# Designing a minibinder against the ribonuclease P protein

A tyrosine in a loop is the most distinctive residue of this site on the ribonuclease P protein component from Alphaproteobacteria. Tyrosine offers a binder a flat ring to lie against, as well as hydroxyl and backbone groups for hydrogen bonds.

Target sequence: MTGLETIPKRRDFVLVSTHGRRYAMPGLVLQMRDRGDDAGARLGITASKKIGNAVARNRAKRRLRAVADEYLACHGQPGHDYVLIARYNTNSLEWSALADSLNIALNKVQNTAASDQTATSAKNHRKTDGQKDHSA

Starting minibinder, 81 residues: DSEEELAELIKLLIEALKSGDLEAAEVVLANLMNAYWDIEDEEVDKYILQIVKAFMKGDYEKLIKVLTKLYKYLKKKLEEQ

Structure prediction before any mutation:
């Protein structure tokens, strides 16, 4: 639940937006980017001024953070950055629909990426599950 | 225009589903969701959630019915613009 670090820099948000995968659902857009490292998953949350005043934007960020704590913290992949983008209806959508939206979006960005990424050439990976070291 | 693009993609998705080409249907759905990103319409939101749920469950009869309703909604909306 507290395993997600925050994306620290605007450059990283830009990289997720330009080089990541994305999926829009009612109440949110989810973006994901493989950083290419083995550090923990990170989360960024954005809400534009189009959402409303500062109170509305902060509420939208709180709702997105809450749903991420429930679904993304447990299912987020190491080495990946995730960005949740509030939409005009993030605050008014029923919780169950918002949760459905995140769960669906997460499934879409993660499953397609794993399948598509293996076609470029033989992936370099070790057989030891859960470990990235090259123990002989 | 995102709403015009969405309407055209709905037609393509219905065609792929009726022909049984589920691989094409998945590609068209992905493009449809990209066009959806810029749309801020509560009626469209309601249909989109139903569409994605029906596709994931393989309930293609329901999927085609919801797609048809969304298409009619979009065409009427575009004519009023």
């Amino acid at each position: 639940m507290t395993g997600l670090e925050t994306i620290p820099k605007r450059r990283d948000f830009v990289l997720v937006s330009t080089h990541g995968r994305r999926y829009a659902m009612p109440g949110l857009v989810l973006q994901m980017r493989d950083r290419g490292d083995d550090a923990g998953a990170r989360l960024g949350i954005t809400a534009s001024k189009k959402i409303g005043n500062a109170v509305a934007r902060n509420r939208a960020k709180r709702r997105l953070r809450a749903v991420a704590d429930e679904y993304l913290a447990c299912h987020g992949q190491p080495g990946h950055d995730y960005v949740l983008i509030a939409r005009y209806n993030t605050n008014s959508l029923e919780w169950s629909a918002l949760a459905d939206s995140l769960n669906i979006a997460l499934n879409k960005v993660q499953n397609t990426a794993a399948s598509d990424q293996t076609a470029t050439s033989a992936k370099n990976h070790r057989k030891t599950d859960g470990q990235k070291d090259h123990s002989a | 225009d995102s709403e015009e693009e969405l309407a055209e993609l709905i037609k393509l998705l219905i065609e792929a589903l009726k022909s049984g080409d589920l691989e094409a249907a998945e590609v068209v759905l992905a493009n449809l969701m990209n066009a959806y990103w810029d749309i801020e319409d509560e009626e469209v939101d309601k249909y989109i959630l139903q569409i994605v749920k029906a596709f994931m469950k393989g309930d293609y009869e329901k999927l085609i019915k919801v797609l048809t309703k969304l298409y009619k909604y979009l065409k009427k909306k575009l004519e009023e613009q």

Every structure and outcome here was computed, and none was measured in a laboratory.

At the start, the binder's second helix lay against target Tyr23 and Ala24, the following loop met target Arg87 and that tyrosine, Tyr88, and the third helix ran past target Pro26 to Ile104. Each variant was made from the baseline, the best design so far, and compared with it. Edits always name binder residues.

## 1. Met33Leu/Glu40Gln/Leu49Lys

Binder Met33 rested on target Tyr23, Glu40 formed a salt bridge with target Lys50, and Leu49 grazed target Met25, Pro26 and Ile104. Predicted affinity was severely compromised, and the edits were dropped. No reliable pose emerged. A lysine beside a largely nonpolar patch may have been costly, but its effect was not isolated.

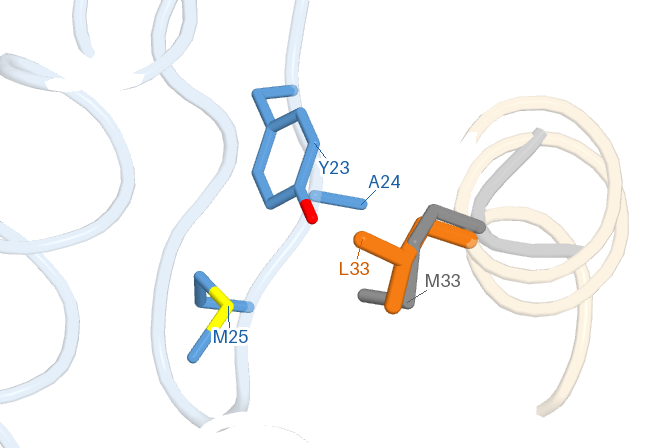
Met33Leu overlaid on the earlier pose, with the old side chain gray, the new one orange, and target Tyr23, Ala24 and Met25 blue. Here and below, any dashes link polar atoms that lie close in one sampled model; the text counts only contacts that most of the models share.

## 2. Glu5Ser/Val27Tyr/Asp38Glu

These residues, in the binder's first two helices, had no stable contact with the target. With the edits applied, predicted binding was enhanced, and this became the baseline. The new residues made no stable contact either, while binder Ile48 left target Pro26 and binder Val52 left target Met25. The contacts did not explain the gain.

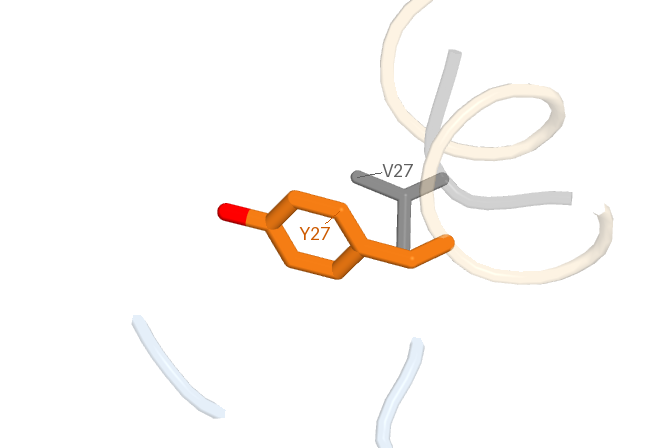
Val27Tyr, with no target residue near enough to be drawn.

## 3. Glu40Ile

In the binder's loop, Glu40 paired with target Lys50 and leaned on Tyr88. With Glu40Ile, computed binding came out weaker than for the baseline, which stayed. Isoleucine kept the ring contact but lost the salt bridge, suggesting that the negative charge mattered.

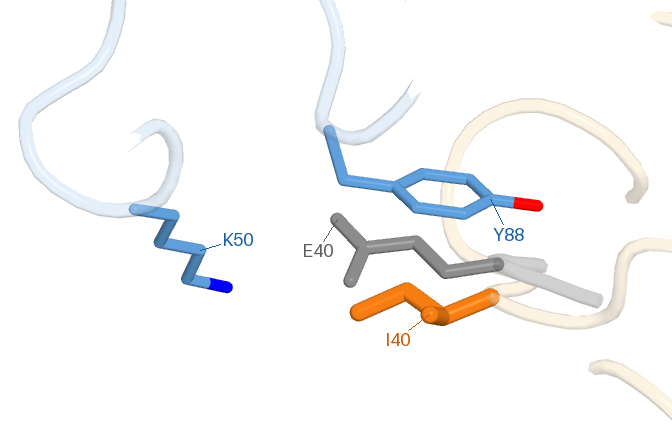
Glu40Ile beside target Lys50 and Tyr88.

## 4. Ser5Glu/Ala7Met/Glu40Asp/Glu80Gln

Of these binder residues, only Glu40 engaged the target, at Lys50 and Tyr88. I'd call this variant a predicted loser for binding, and it was set aside. Aspartate preserved both interactions and the other positions remained out of contact, leaving no visible cause.

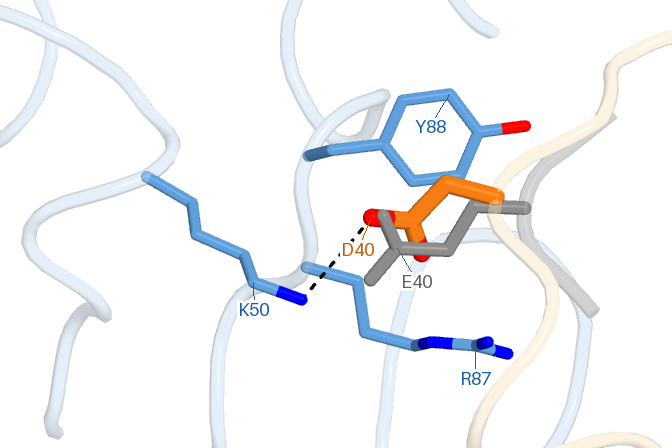
Glu40Asp with target Lys50, Arg87 and Tyr88.

## 5. Asp45Ser

Asp45, in the binder's third helix, touched target Pro26 and hydrogen-bonded to Tyr88 and Asn89. The variant was predicted to bind far worse and was discarded. Serine kept the first two contacts but lost target Asn89, while binder Ile48 regained target Pro26. In this setting, losing that bond or the charge may have hurt.

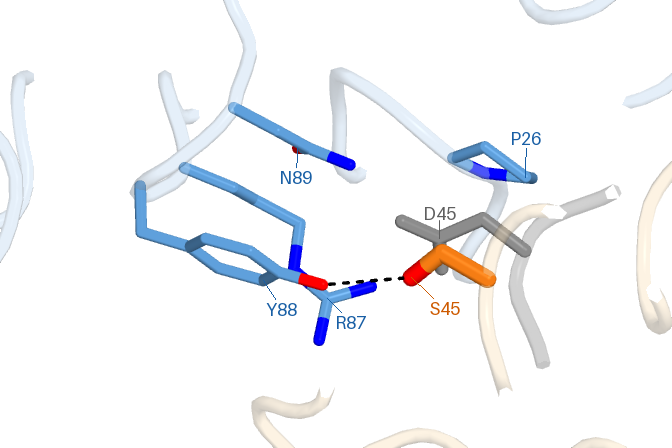
Asp45Ser among target Pro26, Arg87, Tyr88 and Asn89.

## 6. Ala30Ile

Ala30, in the binder's second helix, had no lasting target contact. With Ala30Ile, the design ranked below the baseline in predicted binding and was not kept. Isoleucine found no partner either, so the contacts offered no explanation.

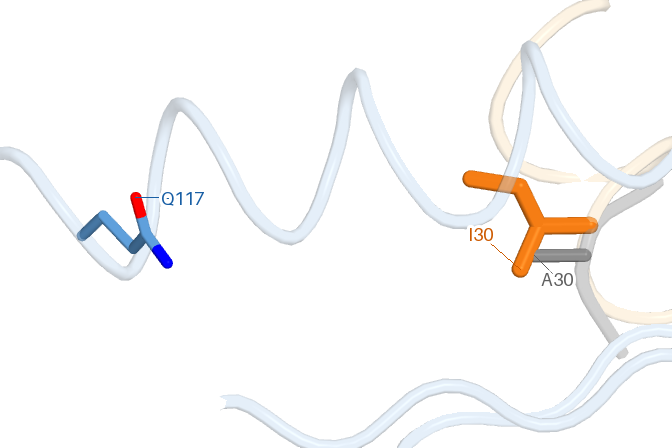
Ala30Ile with target Gln117.

## 7. Val52His

Val52, in the binder's third helix, sat against target Ile104. Predicted affinity was greatly improved, making this the baseline. Histidine kept that contact, added packing with target Tyr23 and Met25, and hydrogen-bonded to Tyr23. Binder Ile48 also settled against target Met25 and Pro26. A ring with polar atoms probably suited this patch because it could both cover nonpolar surface and bond to the tyrosine.

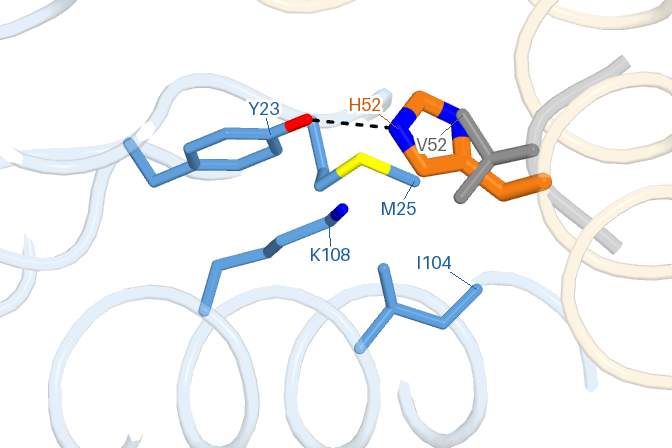
Val52His with target Tyr23, Met25, Ile104 and Lys108.

## 8. Tyr27Leu/Met33Trp/Glu40Ile

Binder Tyr27 had no regular partner, Met33 touched target Tyr23, and Glu40 paired with target Lys50. With these edits, modelled binding was sharply reduced, and the baseline stood. Tryptophan also reached target Arg22, but binder Trp37 lost target Ala24 and Val29, and the salt bridge vanished. Glu40Ile had already hurt alone, and crowding between the tryptophans may have added to the cost.

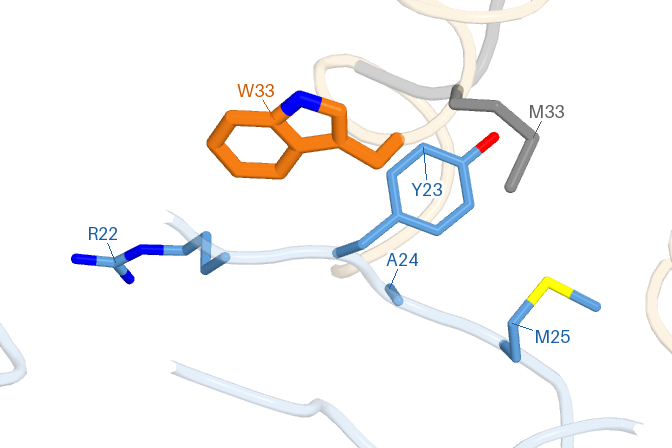
Met33Trp along target Arg22, Tyr23, Ala24 and Met25.

## 9. Glu26Thr/Trp37Gln/Leu49Asp

Binder Glu26 made no persistent contact, Trp37 covered target Arg22, Ala24 and Val29, and Leu49 met target Pro26 and Ala97. Computed binding came out far weaker than for the baseline, which remained. The binder could not be placed with confidence. A charge at position 49 was again a suspect, though the other edits could have contributed.

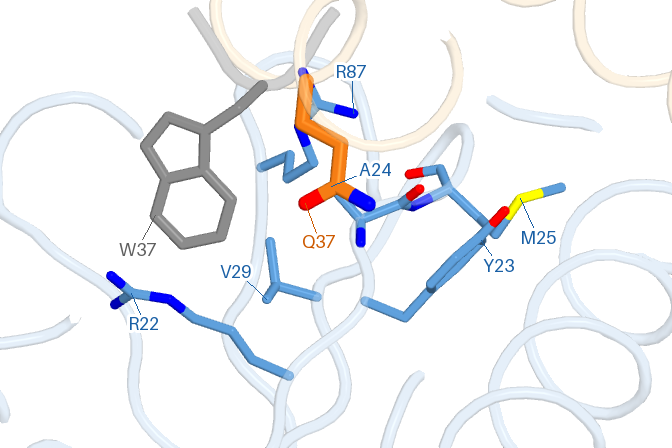
Trp37Gln overlaid on the earlier pose, near target Arg22, Ala24, Val29 and Arg87.

## 10. Met33Arg/Glu42Asn/Leu49Gly/Lys53Arg

The original binder residues touched, respectively, target Tyr23, Tyr88, Pro26 with Ala97, and Asp100. I'd call this a heavy loser in predicted binding, and it went no further. Its pose was uncertain. Glycine removes leucine's packing surface and tends to loosen helices, which was one plausible cause among several.

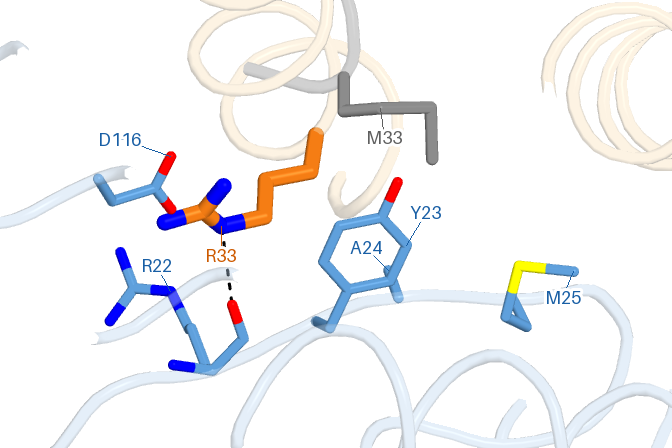
Met33Arg with target Arg22, Tyr23, Ala24, Met25 and Asp116.

## 11. Met33Ser/Trp37Ala/Glu42Asp/Asp45Ser

Binder Met33 and Trp37 lay along the target strand around Tyr23 and Ala24. Binder Glu42 met target Tyr88, and Asp45 bonded to target Tyr88 and Asn89. The variant was predicted to bind better and became the baseline.

Binder Ser33 still touched target Tyr23 and added a hydrogen bond to the backbone of Ala24. Binder Ala37 gave up tryptophan's packing but made a backbone bond to target Arg87, and Asp42 gained a bond to target Tyr88. Binder Ser45 again lost target Asn89. Since Asp45Ser had been very costly alone, the surrounding changes may have compensated, though no single edit could be credited.

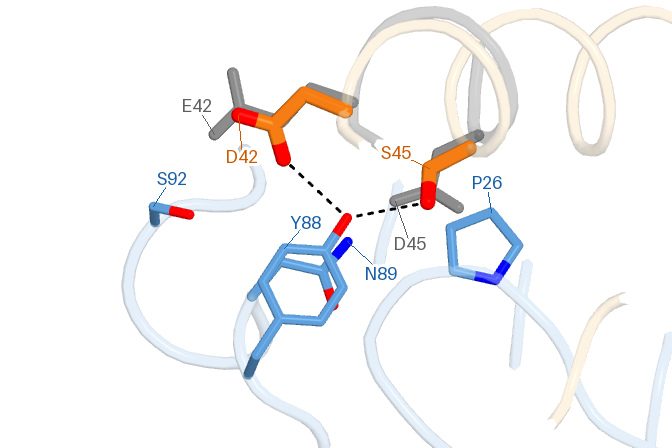
Asp45Ser and Glu42Asp with target Pro26, Tyr88, Asn89 and Ser92.

## 12. Glu40Asp

Binder Glu40 still engaged target Lys50 and Tyr88. With Glu40Asp, the design ranked alongside the baseline in predicted binding, and the edit was not adopted. Both contacts survived, suggesting that charge mattered more than length here.

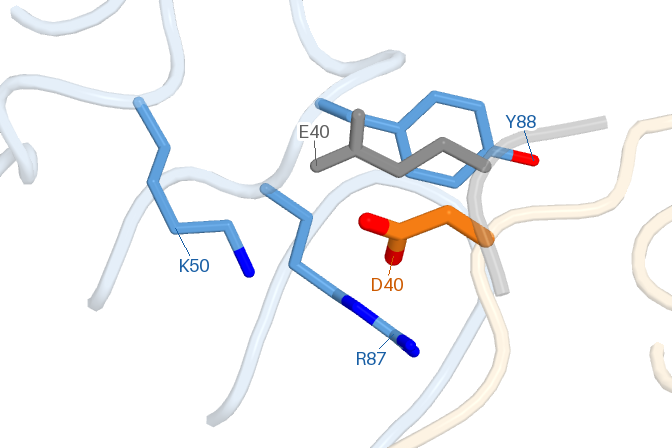
Glu40Asp next to target Lys50, Arg87 and Tyr88.

## 13. Ala7Met/Ala30Asn/Glu80Ala

Binder Ala30 now brushed target Tyr23, while binder Ala7 and Glu80 lay outside the interface. Predicted affinity was essentially unaltered, so the baseline held. Asparagine packed against target Tyr23 and hydrogen-bonded to it and Lys108. These bonds may only have repaid the cost of displacing water.

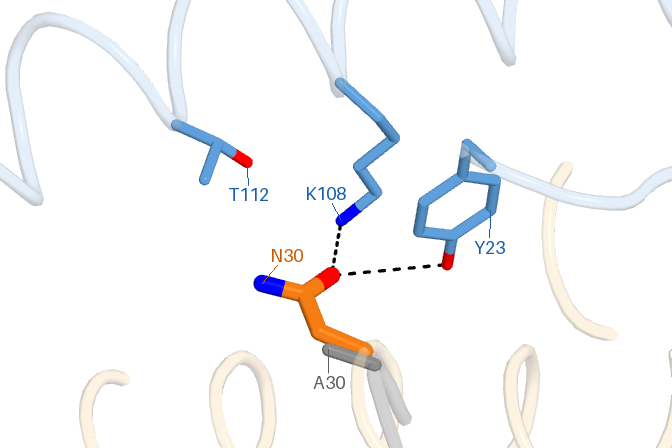
Ala30Asn with target Tyr23, Lys108 and Thr112.

## 14. Ala30Tyr/Asp42Ile/His52Trp

Binder Ala30 skimmed target Tyr23, Asp42 bonded to target Tyr88, and His52 engaged target Tyr23, Met25 and Ile104. With these edits, expected binding was greatly reduced, and none was kept. The new tyrosine lay against target Tyr23, and tryptophan retained histidine's contacts while adding target Lys108. Isoleucine, however, lost the hydrogen bonds to target Tyr88, a plausible cause, although the added bulk could not be excluded.

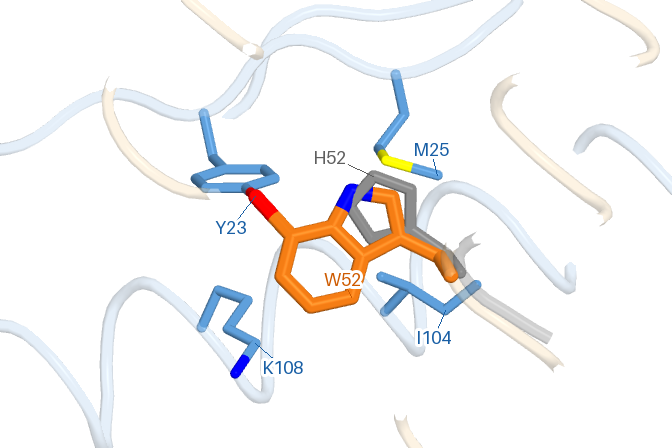
His52Trp with target Tyr23, Met25, Ile104 and Lys108.

## 15. Leu29Ser/Ala30Val/Ala37Phe/Lys53Arg

Binder Leu29 and Ala30 lightly touched target Tyr23, Ala37 made a backbone bond to target Arg87, and Lys53 paired with target Asp100. Modelled binding came out weaker than for the baseline, which was retained. Serine gained a backbone bond to target Tyr23, phenylalanine restored packing with target Arg22, Ala24 and Val29, and arginine kept the salt bridge. These contacts did not account for the decline, though valine, like the earlier isoleucine at position 30, is β-branched and less suited to a helix.

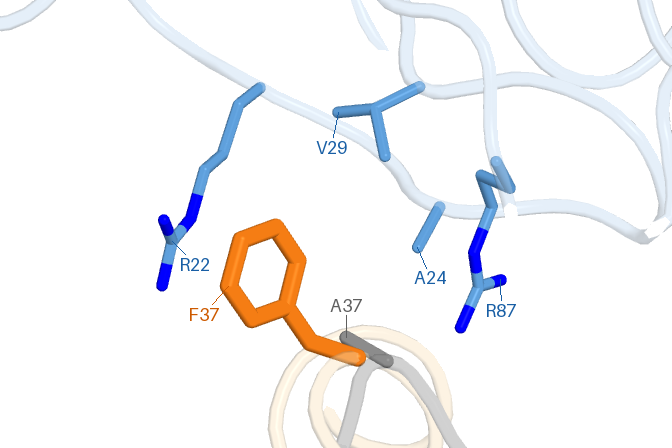
Ala37Phe with target Arg22, Ala24, Val29 and Arg87.

## 16. Glu40Asp/Asp41Arg/Leu49Met

Binder Glu40 paired with target Lys50, Asp41 made a backbone bond to target Tyr88, and Leu49 touched target Ala97. I'd call this neutral for predicted binding, and the baseline stayed. Aspartate added a salt bridge to target Arg87, while methionine traded target Ala97 for Met25, Pro26, Asp100 and Ser101. Position 41 may have tolerated charge reversal because its backbone bond persisted.

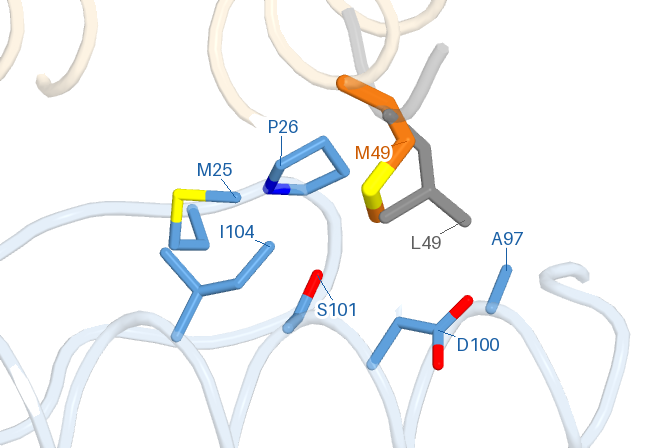
Leu49Met among target Met25, Pro26, Ala97, Asp100, Ser101 and Ile104.

## 17. Ala37Gly/Glu40Asp/His52Tyr/Met56Glu

Binder Ala37 bonded to target Arg87, Glu40 paired with target Lys50, His52 bonded to target Tyr23, and Met56 rested on target Ile104. The variant was predicted to bind about as well and was not carried forward. Glycine, aspartate and tyrosine preserved the old contacts, with tyrosine also reaching target Lys108, whereas glutamate only grazed target Ile104 and Asn107. Small gains and losses may have cancelled.

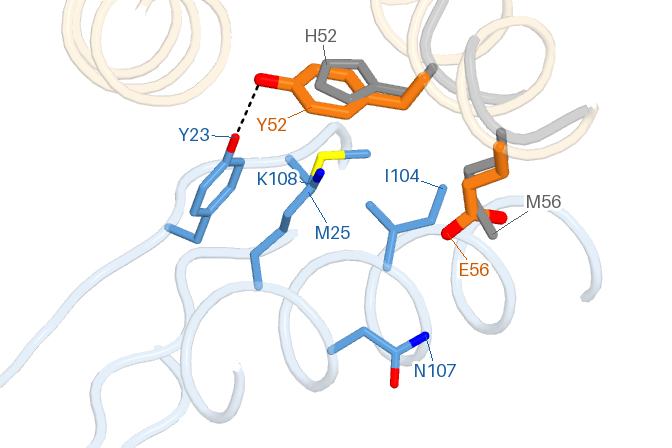
His52Tyr and Met56Glu with target Tyr23, Met25, Ile104, Asn107 and Lys108.

## What this target wants from a binder

Variant 11 was the best design, with far better predicted binding than the start and a confidently modelled interface. It carried Glu5Ser/Val27Tyr/Asp38Glu, Val52His and Met33Ser/Trp37Ala/Glu42Asp/Asp45Ser.

Final sequence: DSEESLAELIKLLIEALKSGDLEAAEYVLANLSNAYAEIEDDEVSKYILQIHKAFMKGDYEKLIKVLTKLYKYLKKKLEEQ

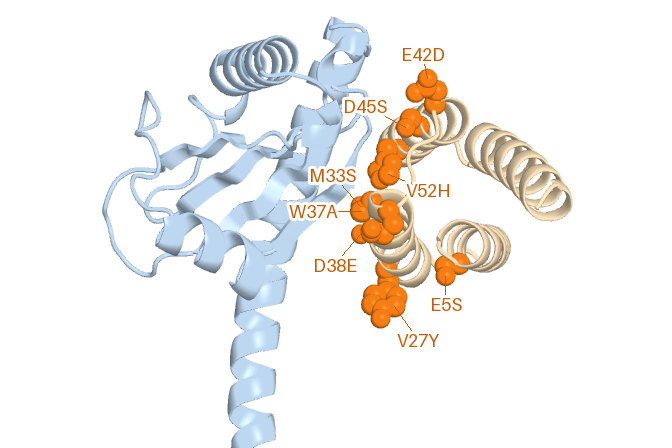
The final complex, with the target pale blue, the binder pale orange, and side chains that differ from the start as orange spheres.

The predictions favored a hydrogen-bonding ring at binder position 52, facing target Tyr23, Met25 and Ile104, where histidine gave the clearest single-edit gain. They also favored an acid at 40 for target Lys50, and polar residues at 42 and 45 for target Tyr88. Small residues at 33 and 37 worked as part of a combination, and serine at 45 was favored only in that company.

Binder Tyr36, spanning target Ala24 to Pro26 and bonding to Arg87, was central to the modelled interface but never varied. The best design also kept backbone bonds from 37, 39 and 41 to the target loop, nonpolar side chains at 48, 49 and 56, and a positive charge at 53 for target Asp100.

The predictions argued against isoleucine at 30 or 40 and, less certainly because the edits came in groups, against isoleucine at 42 and a charge or glycine at 49. Extra contacts alone did not guarantee better predicted binding.